Designing a helical minibinder for the sulfur relay protein DsrC

A surface that mixes charged side chains, nonpolar patches and exposed backbone asks several things of a binder at once. It must cover the nonpolar groups while giving any buried polar group a partner to replace the water it loses. The site considered here, on the sulfur relay protein DsrC from Pseudonocardiaceae, poses this problem: its helices carry arginine and histidine beside methionine, leucine and valine, and the adjoining loops offer backbone groups for hydrogen bonding.

Target sequence: MAQKTYGRTEVAANDEGFLTNPSDWSDDVALGIANEYGVPELTDEHWAIIRCVREAHDQNRAIPPLRALSTKSGVSMRQMHQLFPSGAVLAQIARIAGVSKPTTCL

Starting minibinder, 68 residues: QAALSDEETDEAYEDLYRFYEEFEREAERGASRAARRRRALRILRFAKQHFDPEIYERIRRRLERILQ

Structure prediction before any mutation:
Amino acid sequence: MAQKTYGRTEVAANDEGFLTNPSDWSDDVALGIANEYGVPELTDEHWAIIRCVREAHDQNRAIPPLRALSTKSGVSMRQMHQLFPSGAVLAQIARIAGVSKPTTCL
Amino acid sequence: QAALSDEETDEAYEDLYRFYEEFEREAERGASRAARRRRALRILRFAKQHFDPEIYERIRRRLERILQ
């Protein structure tokens, strides 16, 4: 477990960079994690995805599949590819949203 | 450049994301650079078939950075 600093905020993260204390998450932490991926700002489309992930995770501790996330957020699959440049996109979205690592990749 | 239906577009992206994940897992398991290059070329062949040139080029650049 390691401490990471995003802006002026110090947070605890596991070896893969996922937050271990959900209350550490904030808009600034989300942006800081996004900056690590080379995403310089979080647009309305990013936040639509992030909100959907956080809401779903609050309800059942799960992250929706990418197609479901696209439908609920109104952000197309094409846009998600542009917004989130990692190959492991669901894990990237989970880190930025401050939720636990998804159990199965897609 | 033919327009795909929404369902066909979603299927192509789901396949692409699965291929990315498999590609990363192969690296974690110590796949040789030659094997990783061959997998990348298969992903690019798929991408050329299913996406317009702009998206294909984004995929190519992403794979190239990962291989470096």
């Amino acid at each position: 477990m390691a401490q990471k600093t995003y802006g002026r905020t110090e947070v605890a993260a596991n070896d893969e960079g996922f937050l271990t204390n959900p209350s550490d998450w904030s808009d600034d932490v989300a942006l800081g994690i996004a900056n690590e991926y080379g995403v310089p700002e979080l647009t309305d489309e990013h936040w639509a995805i992030i909100r959907c992930v956080r809401e779903a995770h609050d309800q059942n501790r799960a992250i929706p599949p990418l197609r479901a996330l696209s439908t609920k957020s109104g952000v197309s699959m094409r846009q998600m590819h542009q917004l989130f440049p990692s190959g492991a996109v669901l894990a990237q979205i989970a880190r930025i949203a401050g939720v636990s690592k998804p159990t199965t990749c897609l | 450049q033919a327009a795909l239906s929404d369902e066909e577009t979603d299927e192509a992206y789901e396949d692409l994301y699965r291929f990315y994940e498999e590609f990363e897992r192969e690296a974690e398991r110590g796949a040789s650079r030659a094997a990783r290059r061959r997998r990348a070329l298969r992903i690019l062949r798929f991408a050329k078939q299913h996406f317009d040139p702009e998206i294909y080029e984004r995929i190519r650049r992403r794979l190239e950075r990962i291989l470096q």

Every structure and outcome described here is computed, and none rests on a binding measurement. Each variant is made from the best design so far, called the parent, and is compared with it. All substitutions are in the binder.

1. Glu7Tyr and Tyr17Val alter the first helix of the starting design, which has no reliable placement on the target and so no contacts to assign. The pair is predicted to impair binding, and the starting design remains the parent. The variant cannot be placed reliably either, so contacts do not explain the result.

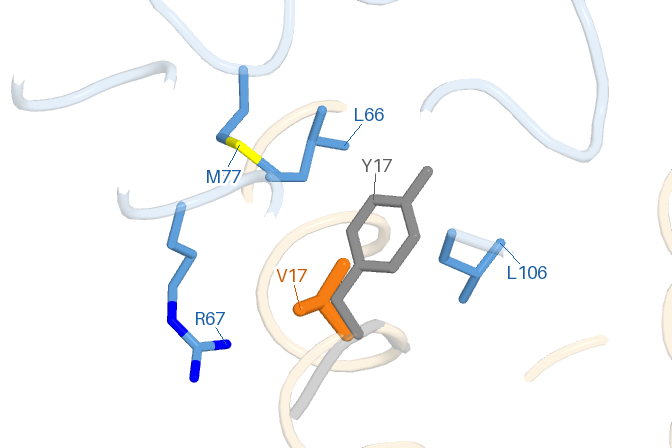
Tyr17Val near target Leu66, Arg67, Met77 and Leu106, with the parent laid onto the variant's pose; in the close-ups the old side chain is gray, the new one orange and target residues blue. Only one of the repeated predictions is pictured each time, with dashes for its possible hydrogen bonds; the discussion ignores those that don't recur across predictions.

2. Ala3Asn changes a loop near the amino terminus, and Ile55Glu changes the third helix; neither old residue has a defined partner. Predicted binding improves greatly, and this variant becomes the parent. The binder now has a defined pose, in which its Glu55 lies against target Arg78 and hydrogen bonds to target His81, while its Asn3 makes no lasting contact. An acid beside an arginine is a plausible source of the gain, although this variant does not separate the two substitutions.

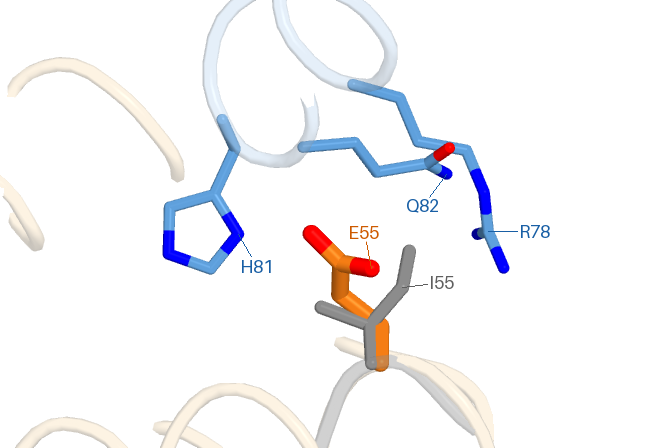
Ile55Glu with target Arg78, His81 and Gln82.

3. Asp10Glu and Glu24Val both fall in the first helix, where Asp10 rests against target Arg67 and Met77, and Glu24 against target Gly87. Predicted binding is essentially unchanged, and the parent is kept. Binder Glu10 forms a salt bridge with target Arg67 but leaves Met77, and binder Val24 still covers target Gly87. Binder Tyr17 gains hydrogen bonds to the target backbone, while binder Arg62 loses its bond to target Pro85. The substitutions may each be neutral, or their effects may cancel.

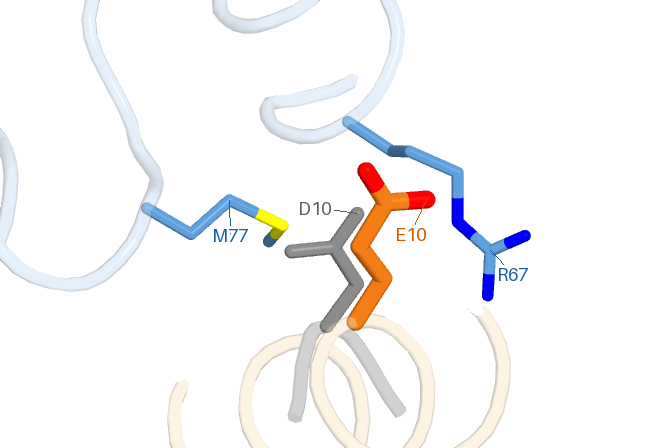
Asp10Glu with target Arg67 and Met77.

4. Arg58Pro replaces a third-helix arginine that touches target His81 and Gln82 and sits close to the like charge of target Arg78. The substitution is predicted to impair binding and is dropped. Binder Pro58 has no lasting contact, and binder Asp52 and Glu54 lose their salt bridges to target Arg78. Any relief from repulsion is probably outweighed by these losses, and proline, which lacks a backbone amide hydrogen, may also disturb the helix.

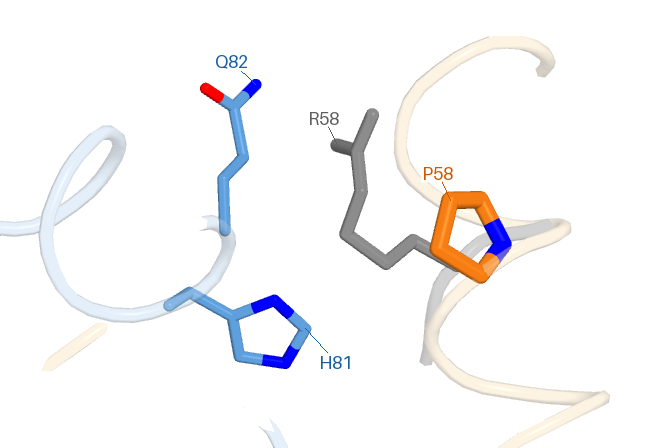
Arg58Pro with target His81 and Gln82.

5. Tyr17Met exchanges a first-helix ring that lies against target Leu66, His81 and Val89 for a flexible thioether. Little change in binding is predicted, so the parent stands. Binder Met17 keeps those partners and also reaches target Met77 and Met80. The pose shifts, giving binder Asp10 hydrogen bonds to the target backbone but costing binder Glu7 its salt bridge to target Arg67. Methionine appears able to fill this largely nonpolar patch about as well as tyrosine.

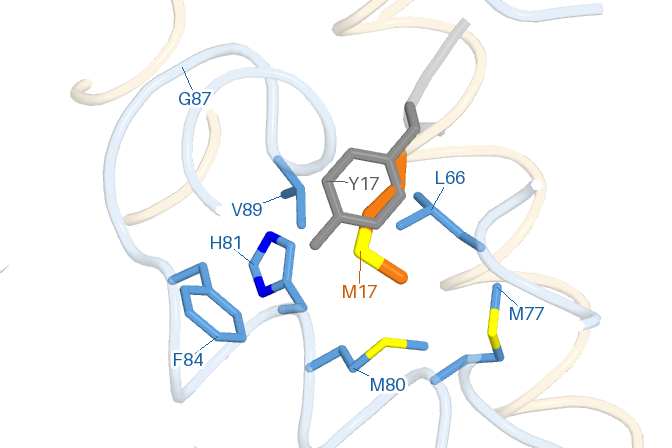
Tyr17Met with target Leu66, Met77, Met80, His81, Phe84, Gly87 and Val89.

6. Glu55Leu puts a hydrocarbon in place of the third-helix acid that lies along target Arg78 and hydrogen bonds to target His81. This is predicted to impair binding severely, and the glutamate is retained. The binder adopts a different pose, in which its Leu55 only grazes target His81. Because this position alone has changed, the result suggests that a polar, probably acidic, group here helps set the binder's orientation. The poor showing of the starting design, with isoleucine here, agrees.

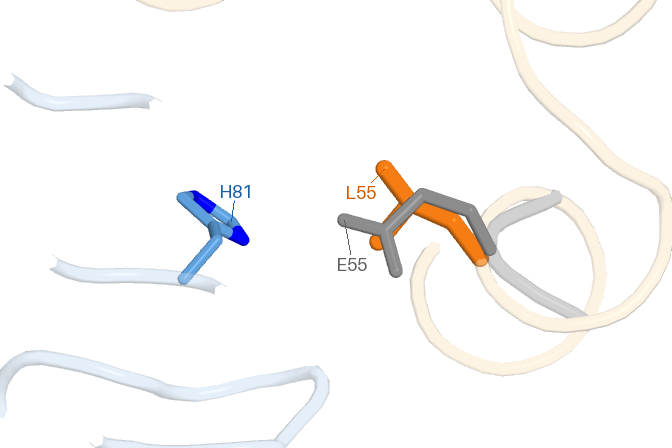
Glu55Leu near target His81, with the parent laid onto the variant's pose.

7. Tyr17Val, now made alone, shortens the first-helix side chain that contacts target Leu66, His81 and Val89. A large impairment of binding is predicted, and the variant is set aside. Binder Val17 still touches target Leu66 and Val89 but no longer reaches His81, and binder Glu54 loses its salt bridge to target Arg78. Since methionine is tolerated here, the position seems to need length and bulk as well as nonpolar character.

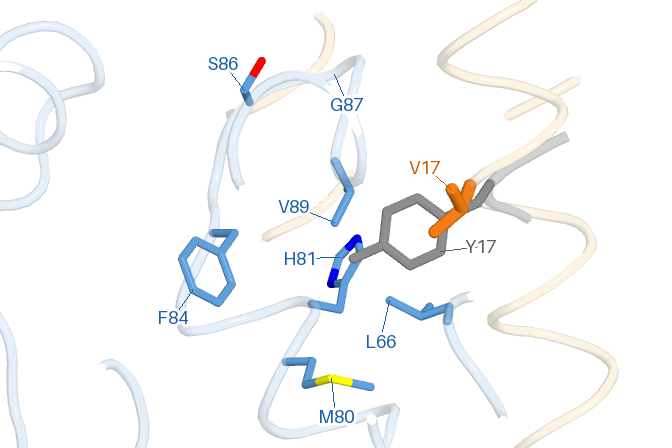
Tyr17Val with target Leu66, Met80, His81, Phe84, Ser86, Gly87 and Val89.

8. Glu21Met and Glu54Trp replace two acids, a first-helix residue touching target Cys105 and a third-helix residue paired with target Arg78. Together they are predicted to impair binding greatly, and neither is kept. The variant has no dependable pose, so its contacts cannot be read. Removing negative charge opposite an arginine-bearing surface may be responsible, but the loss cannot be assigned to either substitution.

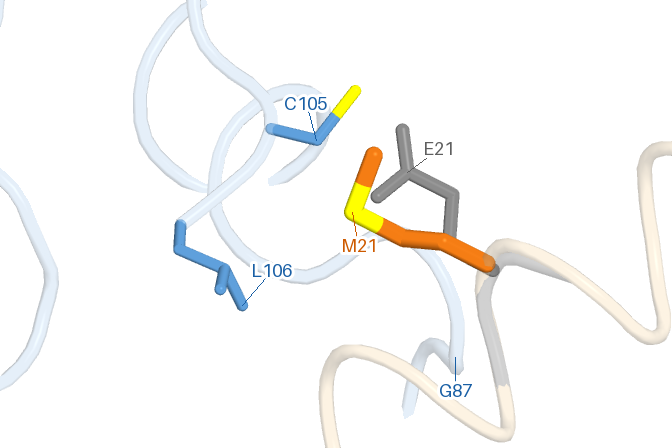
Glu21Met near target Gly87, Cys105 and Leu106, with the variant laid onto the parent's pose.

9. Glu24Val is made by itself, at the first-helix position that rests on target Gly87. It is predicted to improve binding and is carried forward. Binder Val24 keeps the glycine contact, and binder Tyr17 gains contact with target Met77 and a hydrogen bond to the backbone of target His81. Binder Arg62 trades bonds to target His81 and the Pro85 backbone for bonding to the Phe84 backbone. Glycine offers no charge to pair with, so a small nonpolar neighbor probably costs less to remove from water than a carboxylate. The result also suggests that Asp10Glu offsets this benefit in variant 3.

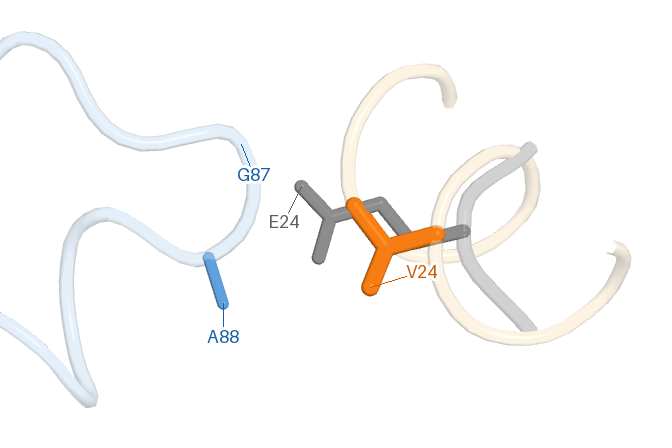
Glu24Val with target Gly87 and Ala88.

10. Glu11Asp and Tyr20Glu lie in the first helix, where Glu11 only brushes target Arg67, and Tyr20 hydrogen bonds to target His81 while touching both it and Gly87. The pair is predicted to improve binding, and both substitutions enter the parent. Binder Asp11 forms a salt bridge with target Arg67, and binder Glu20 preserves the tyrosine's contacts. The backbones of binder Glu21 and target Gly87 become hydrogen bonded, although binder Glu54 loses its bridge to target Arg78. Better charge pairing and a closer fit to the loop are both plausible causes, and their shares are unresolved.

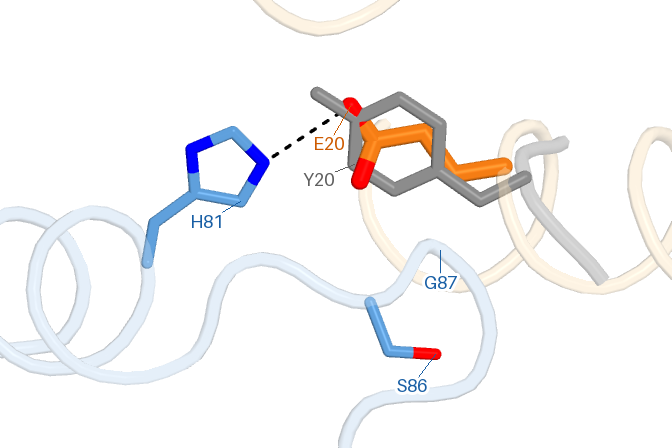
Tyr20Glu with target His81, Ser86 and Gly87.

11. Arg58Ala truncates the third-helix arginine, which in this parent hydrogen bonds to target His81 and touches target Gln82. Predicted binding is impaired, so the arginine stays. Binder Ala58 makes no persistent contact, and binder Asp52 loses its salt bridge to target Arg78. Alanine suits a helix, so the similar result with proline probably reflects, at least in part, the loss of the arginine side chain itself.

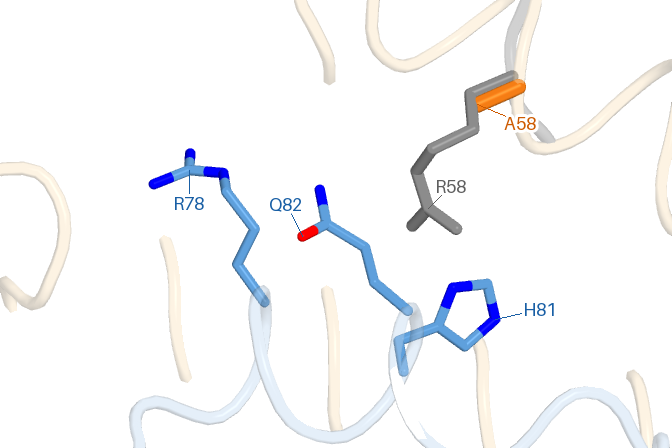
Arg58Ala with target Arg78, His81 and Gln82.

12. Tyr13Ile replaces a first-helix ring that spans target Met77, Arg78 and His81. The change is predicted to impair binding sharply and is not adopted. Binder Ile13 retains target Met77 and Arg78 but misses His81, and binder Tyr17 loses touch with target Met80. As with valine at binder position 17, a shorter, branched side chain seems unable to cover both the histidine and its neighbors.

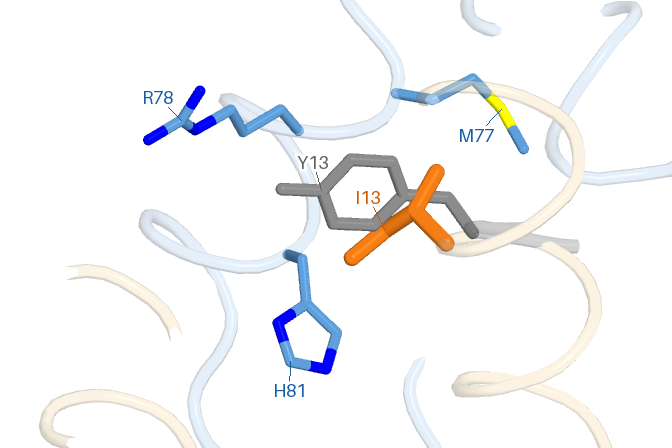
Tyr13Ile with target Met77, Arg78 and His81.

13. Glu21Leu and Val24Tyr alter successive turns of the first helix. Binder Glu21 touches target Cys105 and shares a backbone hydrogen bond with target Gly87, on which binder Val24 rests. The prediction is a large impairment of binding, and the parent is retained. Binder Leu21 contacts target Ala88, Cys105 and Leu106, and binder Tyr24 stays on target Gly87, but the backbone bond is gone. Binder Asp10 and Tyr17 also lose hydrogen bonds to target Arg67 and Met77, respectively. The added bulk may disturb the seating of the helix, or the lost charge may matter; the new nonpolar contacts apparently do not compensate.

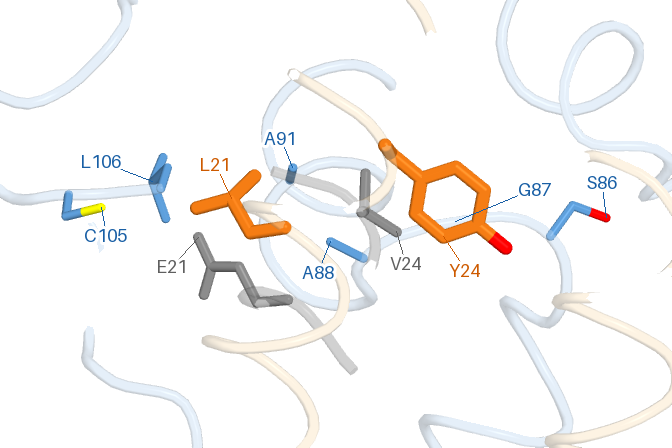
Glu21Leu and Val24Tyr with target Ser86, Gly87, Ala88, Ala91, Cys105 and Leu106.

14. Arg62Tyr replaces a third-helix arginine that lies against target His81 and Pro85 and hydrogen bonds to the His81 side chain and to the target backbone at His81, Phe84 and Ser86. Binding is predicted to be greatly impaired, and the substitution is discarded. Binder Tyr62 lies along target Pro85, Ser86 and Gly87 and bonds to the Gly87 backbone, but the earlier network disappears. A guanidinium group can donate hydrogen bonds in several directions, which a phenolic hydroxyl is unlikely to reproduce.

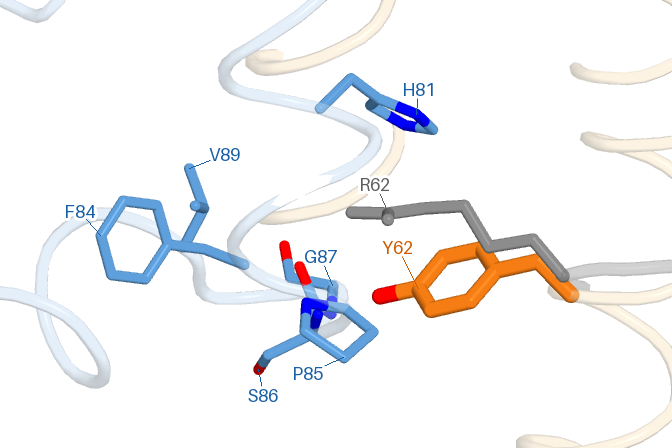
Arg62Tyr with target His81, Phe84, Pro85, Ser86, Gly87 and Val89.

15. Glu21Lys reverses the charge of the first-helix residue next to target Gly87 and Cys105, while Ile59Leu reshapes a third-helix residue in marginal contact with target His81. The combination is predicted to impair binding severely and is not carried forward. Binder Lys21 keeps the backbone bond to target Gly87 but leaves Cys105, and binder Leu59 has no stable contact. Binder Glu20 loses its packing against target His81, and binder Arg58 its hydrogen bond there. Positive charge may suit this surface poorly, or the leucine may alter packing between the binder's helices; the two cannot be distinguished.

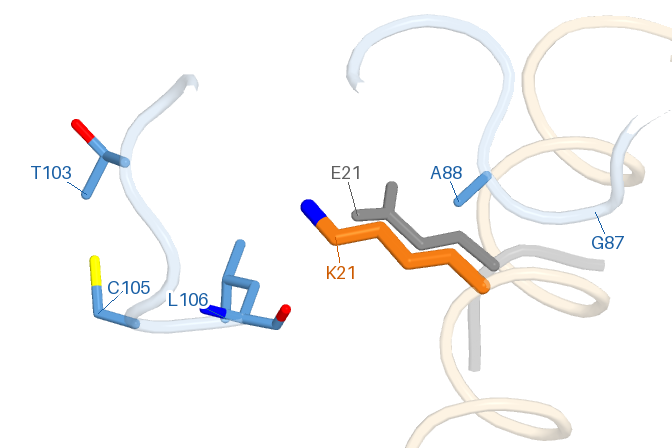
Glu21Lys with target Gly87, Ala88, Thr103, Cys105 and Leu106.

16. Glu55Asp shortens the third-helix acid, which now lies against target Arg78 and forms a salt bridge with it. Predicted binding stays about the same, and the parent is kept. Binder Asp55 makes the same contacts, although binder Asp52 loses its own bridge to that arginine. Set beside isoleucine and leucine, this suggests that charge matters more here than exact length.

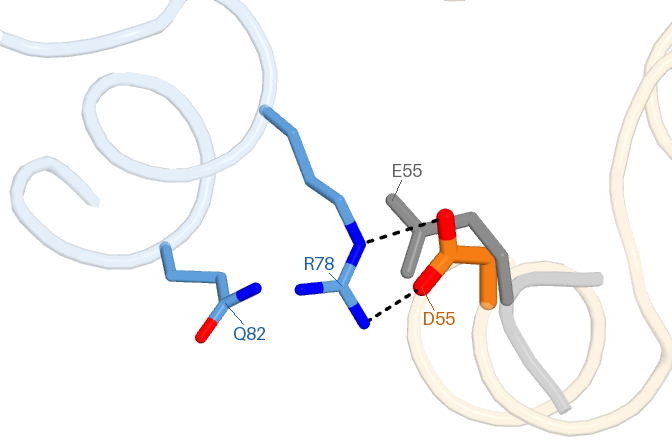
Glu55Asp with target Arg78 and Gln82.

The best design overall is variant 10, which carries Ala3Asn, Glu11Asp, Tyr20Glu, Glu24Val and Ile55Glu. Its interface is modelled with confidence, and it is predicted to bind far better than the starting design.

Final sequence: QANLSDEETDDAYEDLYRFEEEFVREAERGASRAARRRRALRILRFAKQHFDPEEYERIRRRLERILQ

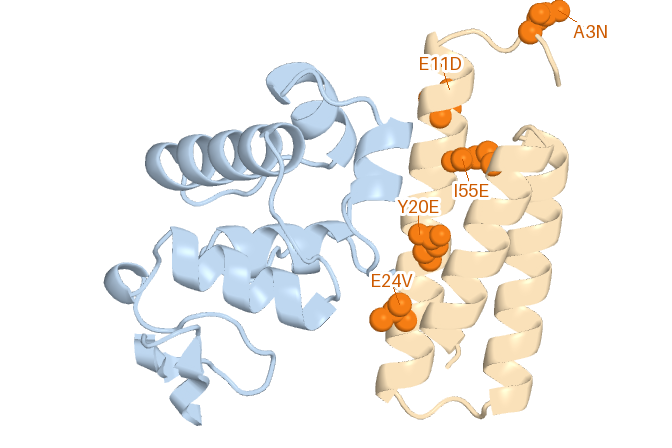
The whole final complex, with the target pale blue, the binder pale orange and the side chains that differ from the start as orange spheres.

The predictions favor a binder that surrounds target His81 with long side chains and meets the nearby arginines with acids. On the binder's first helix, this means tyrosine at position 13 and tyrosine or methionine at 17, reaching both the histidine and the nonpolar surface around target Met77. On the third helix, it means arginine at 62 to bond with the target backbone, arginine at 58 against target His81 and Gln82, and glutamate or aspartate at 55 opposite target Arg78. Valine is preferred to glutamate at binder position 24, over target Gly87. Binder Asp11 and Glu20, facing target Arg67 and His81, are favored as a pair, and binder Glu21 seems worth keeping, although it is only ever replaced alongside another substitution. The predictions argue against short branched residues at binder positions 13 and 17, a hydrocarbon at 55, removal of the arginine at 58 or 62, and bulky nonpolar residues placed together at 21 and 24.